# Editing a minibinder against a Chloroflexota protein

The target was a pyridoxamine 5'-phosphate oxidase N-terminal domain-containing protein from Chloroflexota.

Target sequence: MSTVLERATFPDLRREQCIALTTFRKTGQAVTTPVWFAISLGTIYVETHGDAGKLKRLRHTARVTLAPCTYSGKVTGSTSEGNARLLTESEERTAASVALAKKYGVMRSLFHFVRNARRMLQRKANVEVVYIAIDPISG

Starting binder: SVYSELKSMLRRLSDDELRNMREQLGFTSPDEKKAFDIILRVRNSDDDDDDDDDEELRRDLSALIDILNKMYHAFMQ

This is the structural model for those sequences.
């Protein structure tokens, strides 16, 4: 039996709608936002916009914390630690997109449409969707 | 138009999709409940009216876009 058999894992989050994801400014200040997420093979996938503040913060520190939350961001369970990474390879980006689409279905499509429609009505350029993977930290 | 496309999307929602939408997102605040009421009303509406001249429909769809966009934006910032 391997001494690394007890690899870090996230709690069972399959039934949770959202997680409160905390990223940190260069100063150490915590910034917490609710996000949609999908979990696949122990990894959490999150989609966000290419100009999101969380991406800038992750360039300084990949360490994050997360906890299940209500849609409005009220934490409902225990906090876990993880390392976040921006997905750049097309295969993993596709896997993240598929996992999120499977979990949220037509609601994800409707929200993407509405957001794009809102920006079109405001004459703003679209901002690309990017994907973050979060791996658990061994504690 | 954006409103015509949105109406078409809402009218194609299945009962299962509506149920999953409500279960996953809640729509619990007063404004969110209003948004879900609009979704149901438009989904069940008669499709052969002149939508371009329906000022009430346009206001409803604009309000829906605003509310759904706020919900979506909270996850993407």
């Amino acid at each position: 039996m391997s001494t690394v058999l007890e690899r870090a894992t996230f709690p069972d989050l399959r039934r949770e709608q959202c997680i409160a994801l905390t990223t940190f400014r260069k100063t150490g200040q915590a910034v917490t936002t609710p996000v949609w997420f999908a979990i696949s093979l122990g990894t959490i996938y999150v989609e966000t916009h290419g100009d999101a503040g969380k991406l800038k913060r992750l360039r300084h520190t990949a360490r994050v914390t997360l906890a299940p939350c209500t849609y409005s961001g009220k934490v409902t369970g225990s906090t876990s630690e993880g390392n976040a990474r921006l997905l750049t390879e097309s295969e993993e980006r596709t896997a993240a997109s598929v996992a999120l689409a499977k979990k949220y279905g037509v609601m994800r499509s409707l929200f993407h449409f509405v957001r794009n429609a809102r920006r079109m009505l405001q004459r703003k350029a679209n901002v690309e969707v990017v994907y973050i993977a979060i791996d658990p930290i061994s504690g | 138009s954006v409103y015509s496309e949105l109406k078409s999307m809402l009218r194609r929602l299945s009962d299962d999709e509506l149920r999953n939408m409500r279960e996953q997102l809640g729509f619990t605040s007063p404004d969110e409940k209003k948004a879900f009421d609009i979704i149901l009303r438009v989904r069940n509406s008669d499709d052969d009216d002149d939508d371009d001249d329906d000022e009430e429909l346009r206001r409803d769809l604009s309000a829906l876009i605003d509310i759904l966009n706020k919900m979506y934006h909270a996850f993407m910032q």

All structures and binding effects described here, however plausible, were computed rather than measured.

## 1. M76Q

The starting binder served as the initial reference. Its Met76, in helix 4, rested on the target's Glu47, Thr48 and His49, with a backbone hydrogen bond to Thr48. Predicted affinity was retained with M76Q, and the reference stayed. Gln76 gave up those contacts for a backbone bond to target Lys54, apparently an even trade.

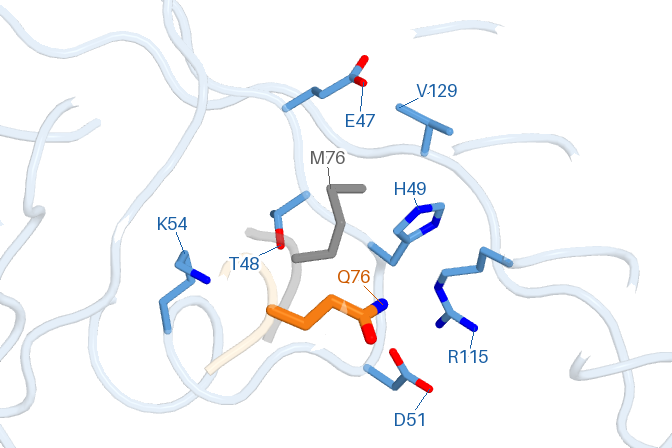
M76Q beside target Glu47, Thr48, His49 and Lys54, with the old side chain gray, the new one orange and target residues blue. These views use one predicted model apiece and draw its polar contacts as dashes; the discussion ignores those that don't recur across predictions.

## 2. E5Y and Q24E

Binder Glu5, in helix 1, touched target Phe113; Gln24, in helix 2, touched target Gln17 and Tyr104 and hydrogen-bonded to the Lys103 backbone. With both edits, recognition was expected to deteriorate sharply, and the mutant was dropped. No reliable pose emerged. Glutamate lacks glutamine's hydrogen-bond donor, but either edit could have been responsible.

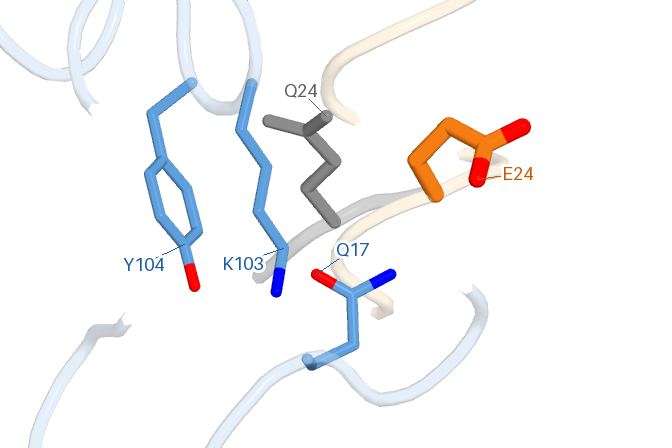
Q24E, overlaid on the reference pose, near target Gln17, Lys103 and Tyr104.

## 3. L68E and M71I

In binder helix 4, Leu68 lay against the target's Leu110, Phe111 and Val114, and Met71 against its Tyr71 and Phe111. In the model, the pair appeared to compromise binding severely and was discarded. The binder could not be placed with confidence. Burying a charge among nonpolar groups was a plausible cause, though M71I may have contributed.

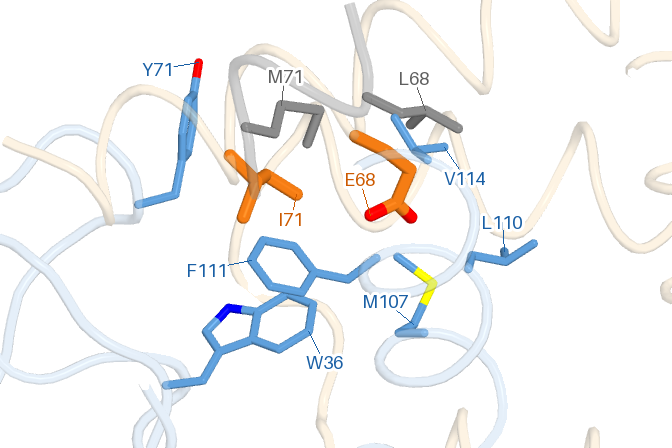
L68E and M71I near target Tyr71, Leu110, Phe111 and Val114.

## 4. M21I

Binder Met21, in helix 2, touched target Met107. Computed affinity held steady with M21I, leaving the reference in place. Ile21 also reached target Val106 and Leu110, but the binder's Leu25 lost target Tyr71, so gains and losses may have canceled.

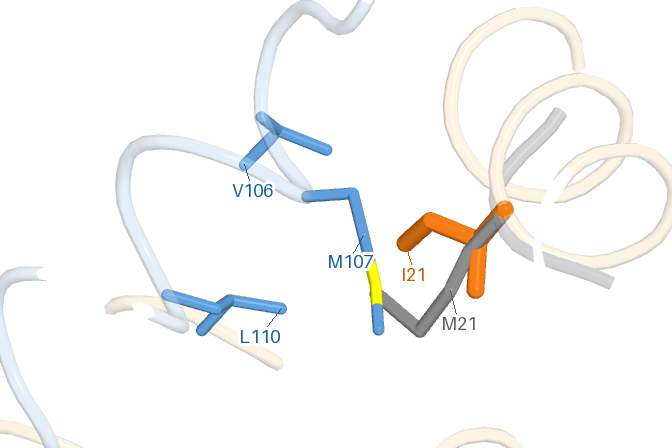
M21I beside target Val106, Met107 and Leu110.

## 5. L68S and M71R

These edits replaced the binder's Leu68 and Met71, which flanked target Phe111. The mutant was expected to recognize the target far less well and was set aside. Its pose was uncertain. A small polar residue and a charged one probably suited this oily surface poorly, although their effects could not be separated.

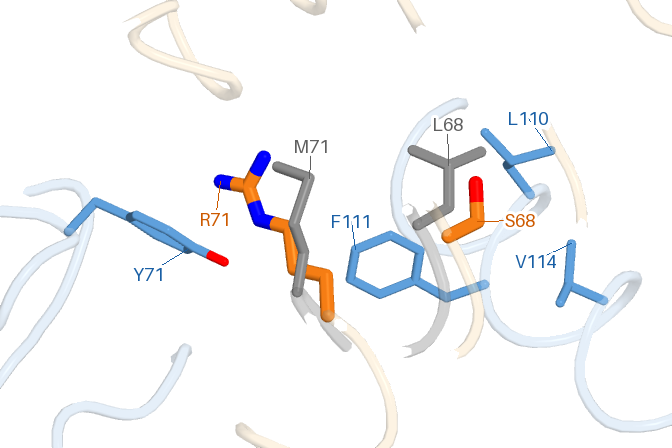
L68S and M71R near target Tyr71, Leu110, Phe111 and Val114.

## 6. L68T

Here only binder Leu68, the partner of target Leu110, Phe111 and Val114, was changed. L68T appeared to weaken modelled binding drastically and was not kept. No dependable complex was found. This edit isolated position 68: like glutamate and serine, threonine presumably could not supply leucine's nonpolar bulk.

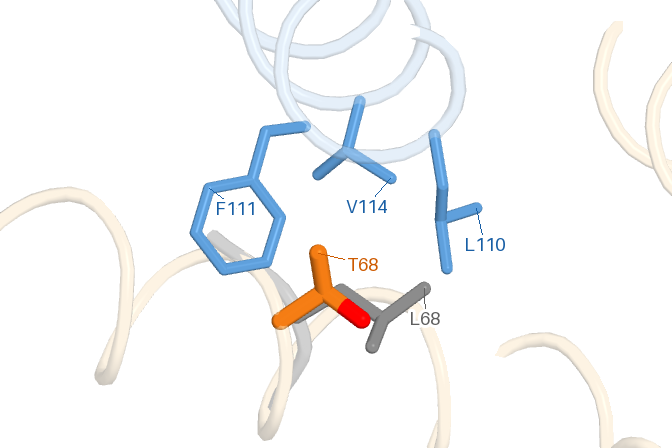
L68T beside target Leu110, Phe111 and Val114.

## 7. Y72F

Binder Tyr72, in helix 4, contacted target His49, Phe111, His112 and Arg115. Predicted affinity remained about level with Y72F, so tyrosine stayed. Phe72 kept Phe111 and exchanged the other partners for Trp36 and Met107, suggesting that the hydroxyl was dispensable here if the ring remained.

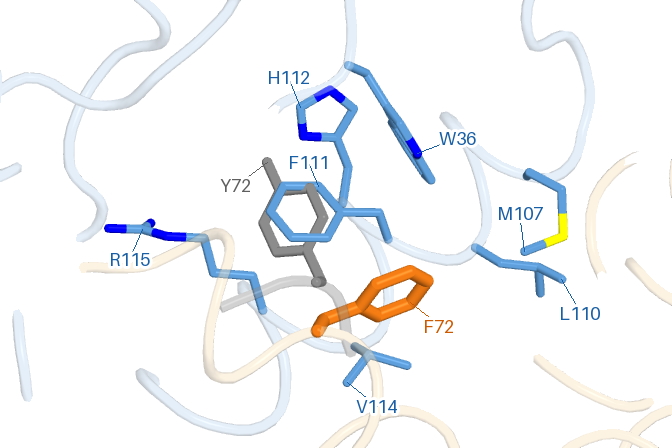
Y72F among target Trp36, Met107, Phe111, His112 and Arg115.

## 8. E17D

Binder Glu17, in helix 2, leaned on target Val106. With E17D, recognition was expected to improve, and this mutant became the reference. The shorter Asp17 kept both the charge and the Val106 contact. Elsewhere, binder Met9 gained target Ser109 and Gln24 gained target Met107, while other contacts disappeared. These shifts did not clearly explain the benefit.

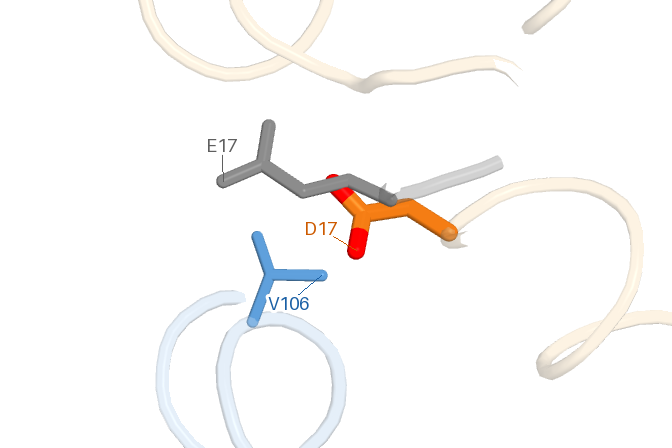
E17D next to target Val106.

## 9. Q24K

Binder Gln24 now hydrogen-bonded to target Gln17 and touched Met107. By prediction, Q24K appeared neutral and was not adopted. Lys24 lost the bond but lay along target Gln17 and Tyr104, where its long aliphatic stem may have compensated.

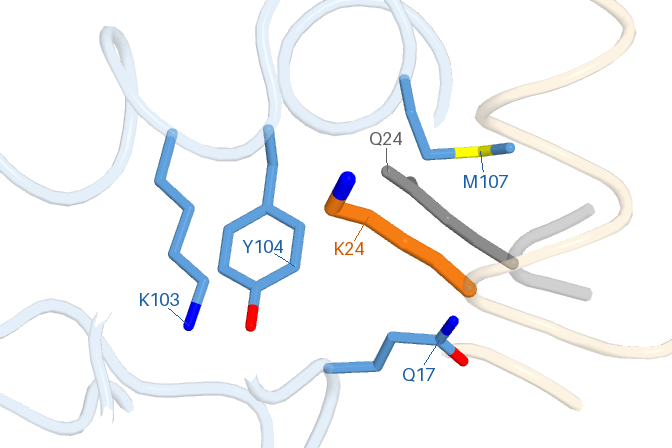
Q24K near target Gln17, Lys103, Tyr104 and Met107.

## 10. Q77E

The binder's terminal Gln77 only grazed target Thr33, Thr48, Ala52 and Lys54. Modelled affinity was essentially unchanged by Q77E, as was the reference. Glu77 formed a hydrogen bond to target His49 and a salt bridge with Arg115, but repulsion from the target's nearby Asp51 may have offset them.

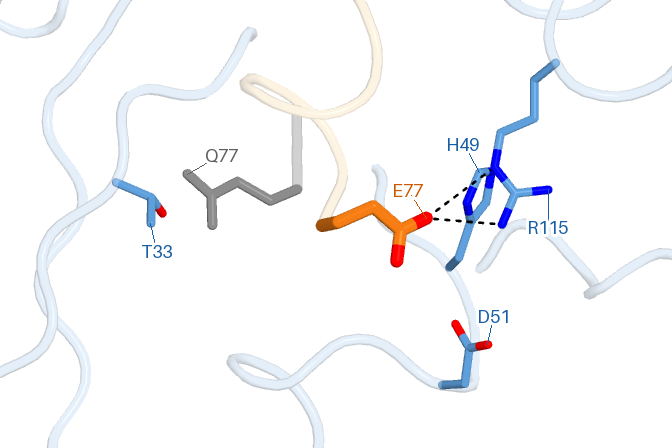
Q77E near target Thr33, His49, Asp51 and Arg115.

## 11. N69A

Binder Asn69, in helix 4, sat against target Arg118. N69A was expected to improve recognition and joined E17D in the reference. Ala69 kept that contact and added none. Alanine favors helices more than asparagine does, so it may have steadied helix 4 while fitting easily beside the arginine.

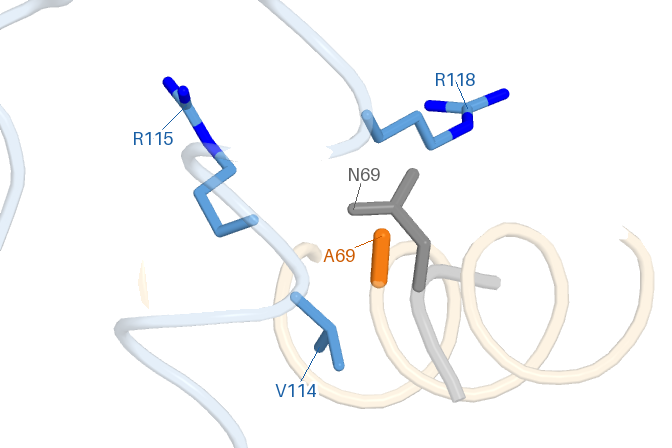
N69A near target Val114, Arg115 and Arg118.

## 12. L6V and A69L

Binder Leu6, in helix 1, touched target Phe113, and Ala69 touched target Arg118. Together, the edits appeared to undermine computed binding badly and were rejected. Val6 kept its partner and Leu69 added target Val114, but binder helix 2 lost contacts, including that of Leu25 with target Phe111. Either edit might have shifted the fit.

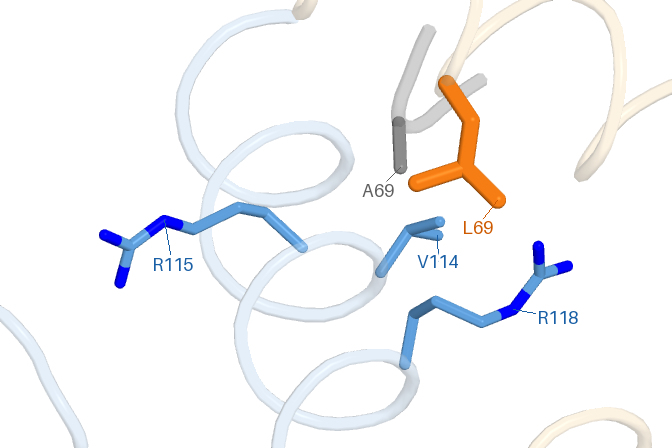
A69L near target Val114, Arg115 and Arg118.

## 13. L6Y and D17Q

Binder Leu6 and Asp17 rested on target Phe113 and Val106, respectively. Predicted affinity fell far below that of the reference, which was kept. The mutant had no trustworthy pose. Tyrosine may have crowded the site, but losing the acid at position 17 could also have mattered.

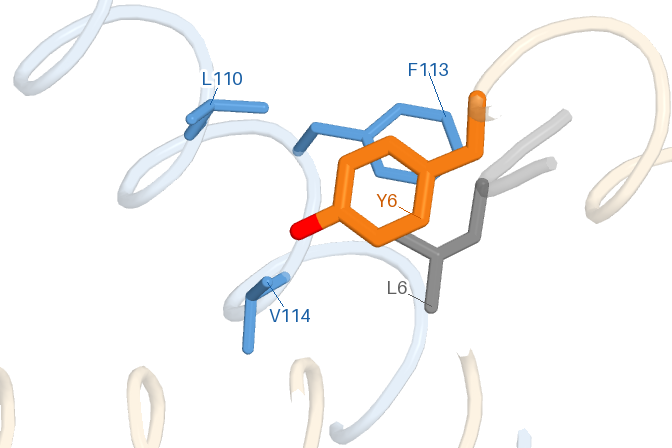
L6Y near target Leu110, Phe113 and Val114.

## 14. V2I

Binder Val2, at the start of helix 1, touched target Phe113 and Met120. Recognition was expected to continue much as before with V2I, and valine remained. Ile2 additionally reached target Leu121, but extra packing at this edge seemed to count for little.

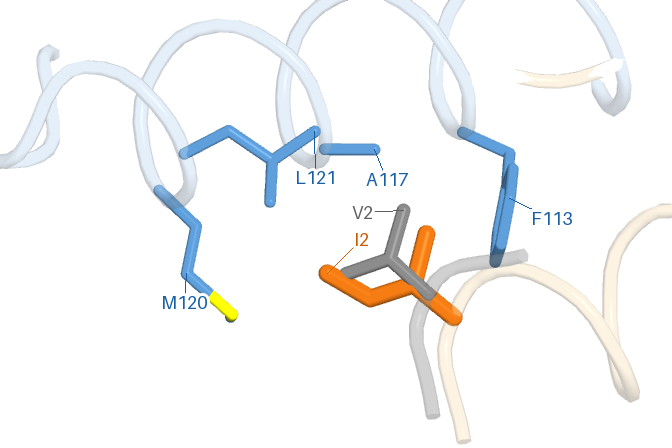
V2I beside target Phe113, Ala117, Met120 and Leu121.

## 15. Y72L

In the current reference, binder Tyr72 hydrogen-bonded to target Glu47 and His112 and lay against Phe111 and Arg115. In the model, Y72L appeared to compromise binding and was not retained. Leu72 kept Phe111 and Arg115 but lost both bonds. Since phenylalanine had been tolerated earlier, the missing ring was a likelier cause than the missing hydroxyl alone.

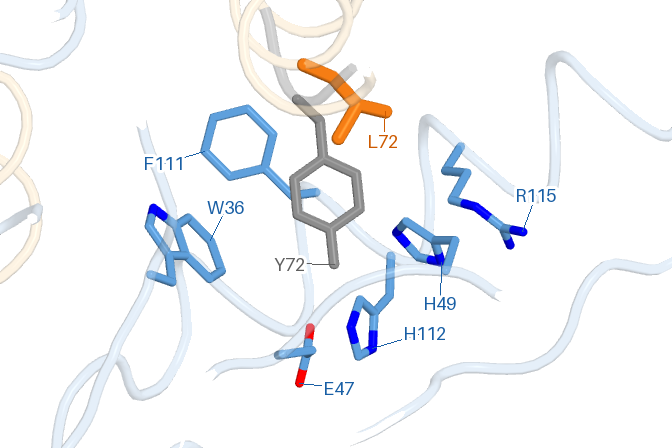
Y72L near target Glu47, Phe111, His112 and Arg115.

## 16. L6R

This edit changed only binder Leu6, the neighbor of target Phe113. Computed affinity dropped steeply, and the reference stood. No convincing pose was obtained. A long, charged side chain probably fitted poorly against the target's nonpolar helix face, or disturbed the binder's own packing.

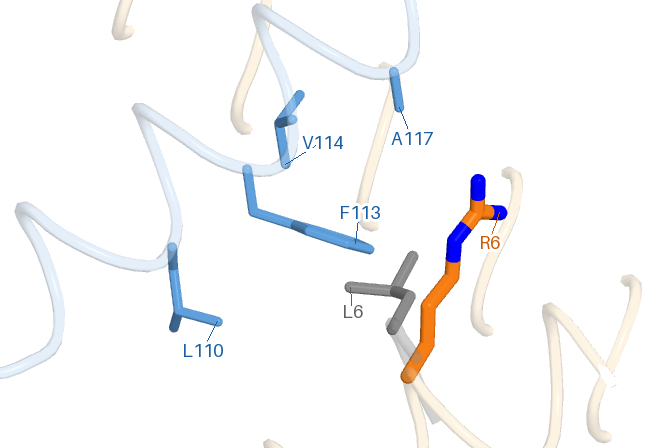
L6R near target Leu110, Phe113, Val114 and Ala117.

## 17. A69M and Y72M

Binder Ala69 adjoined target Arg118, while Tyr72 spanned target Glu47, Phe111, His112 and Arg115. With two methionines, recognition was expected to deteriorate, and neither edit was carried forward. Both reached target Val114, but the tyrosine's hydrogen bonds vanished. The result was consistent with a preference for a ring at 72, though added bulk at 69 could have shared the blame.

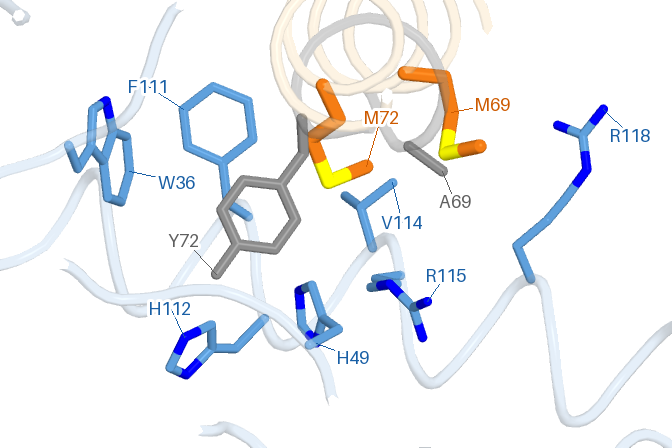
A69M and Y72M near target Phe111, His112, Val114, Arg115 and Arg118.

## 18. F75Y and Q77N

Binder Phe75, in helix 4, nestled against target Cys18, Pro34, Val35 and Trp36, and the backbone of Gln77 now hydrogen-bonded to target Lys54. The pair appeared to boost predicted binding and entered the reference. Both positions kept their contacts, Tyr75 added a hydrogen bond to the backbone of target Tyr71, and binder Tyr72 gained target Trp36. The new hydroxyl offered a plausible explanation, but neither edit was tested alone.

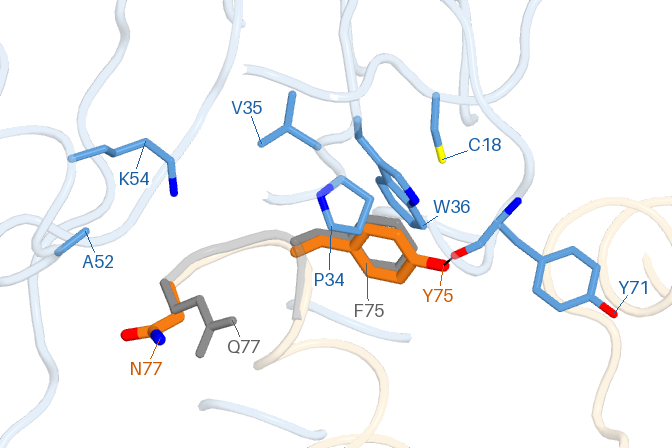
F75Y and Q77N near target Cys18, Pro34, Val35, Trp36, Lys54 and Tyr71.

## What the target favored

The best design combined E17D, N69A, F75Y and Q77N. It had a confidently modelled interface and was predicted to bind far better than the starting binder.

Final binder: SVYSELKSMLRRLSDDDLRNMREQLGFTSPDEKKAFDIILRVRNSDDDDDDDDDEELRRDLSALIDILAKMYHAYMN

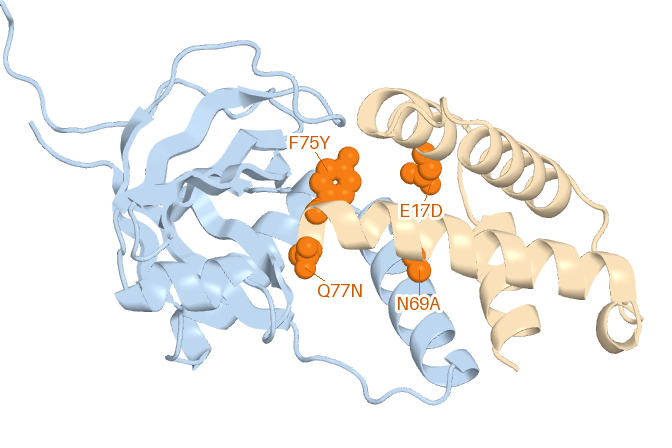
The final complex, with the target pale blue, the binder pale orange and the side chains that differ from the start as orange spheres.

The predictions favored nonpolar cover for the target's helical face from Val106 to Val114. Binder Leu68 and Leu6 were the most sensitive positions edited singly, supported by Met9, Leu10, Met21, Leu25 and Ile65. Near the binder's end, the models preferred an aromatic ring at 72, and the best design placed tyrosine at 75, against target Pro34 and Trp36. Met76 and Asn77 supplied backbone hydrogen bonds.

At the margins, the predictions favored aspartate at binder position 17 and a small alanine at 69, beside the salt bridge between binder Asp66 and target Arg118. Positions 2, 21, 24, 76 and 77 each tolerated a substitution without gain. The models argued against polar or charged residues at 68, arginine at 6 and loss of the ring at 72, and, less certainly, against large side chains at 69.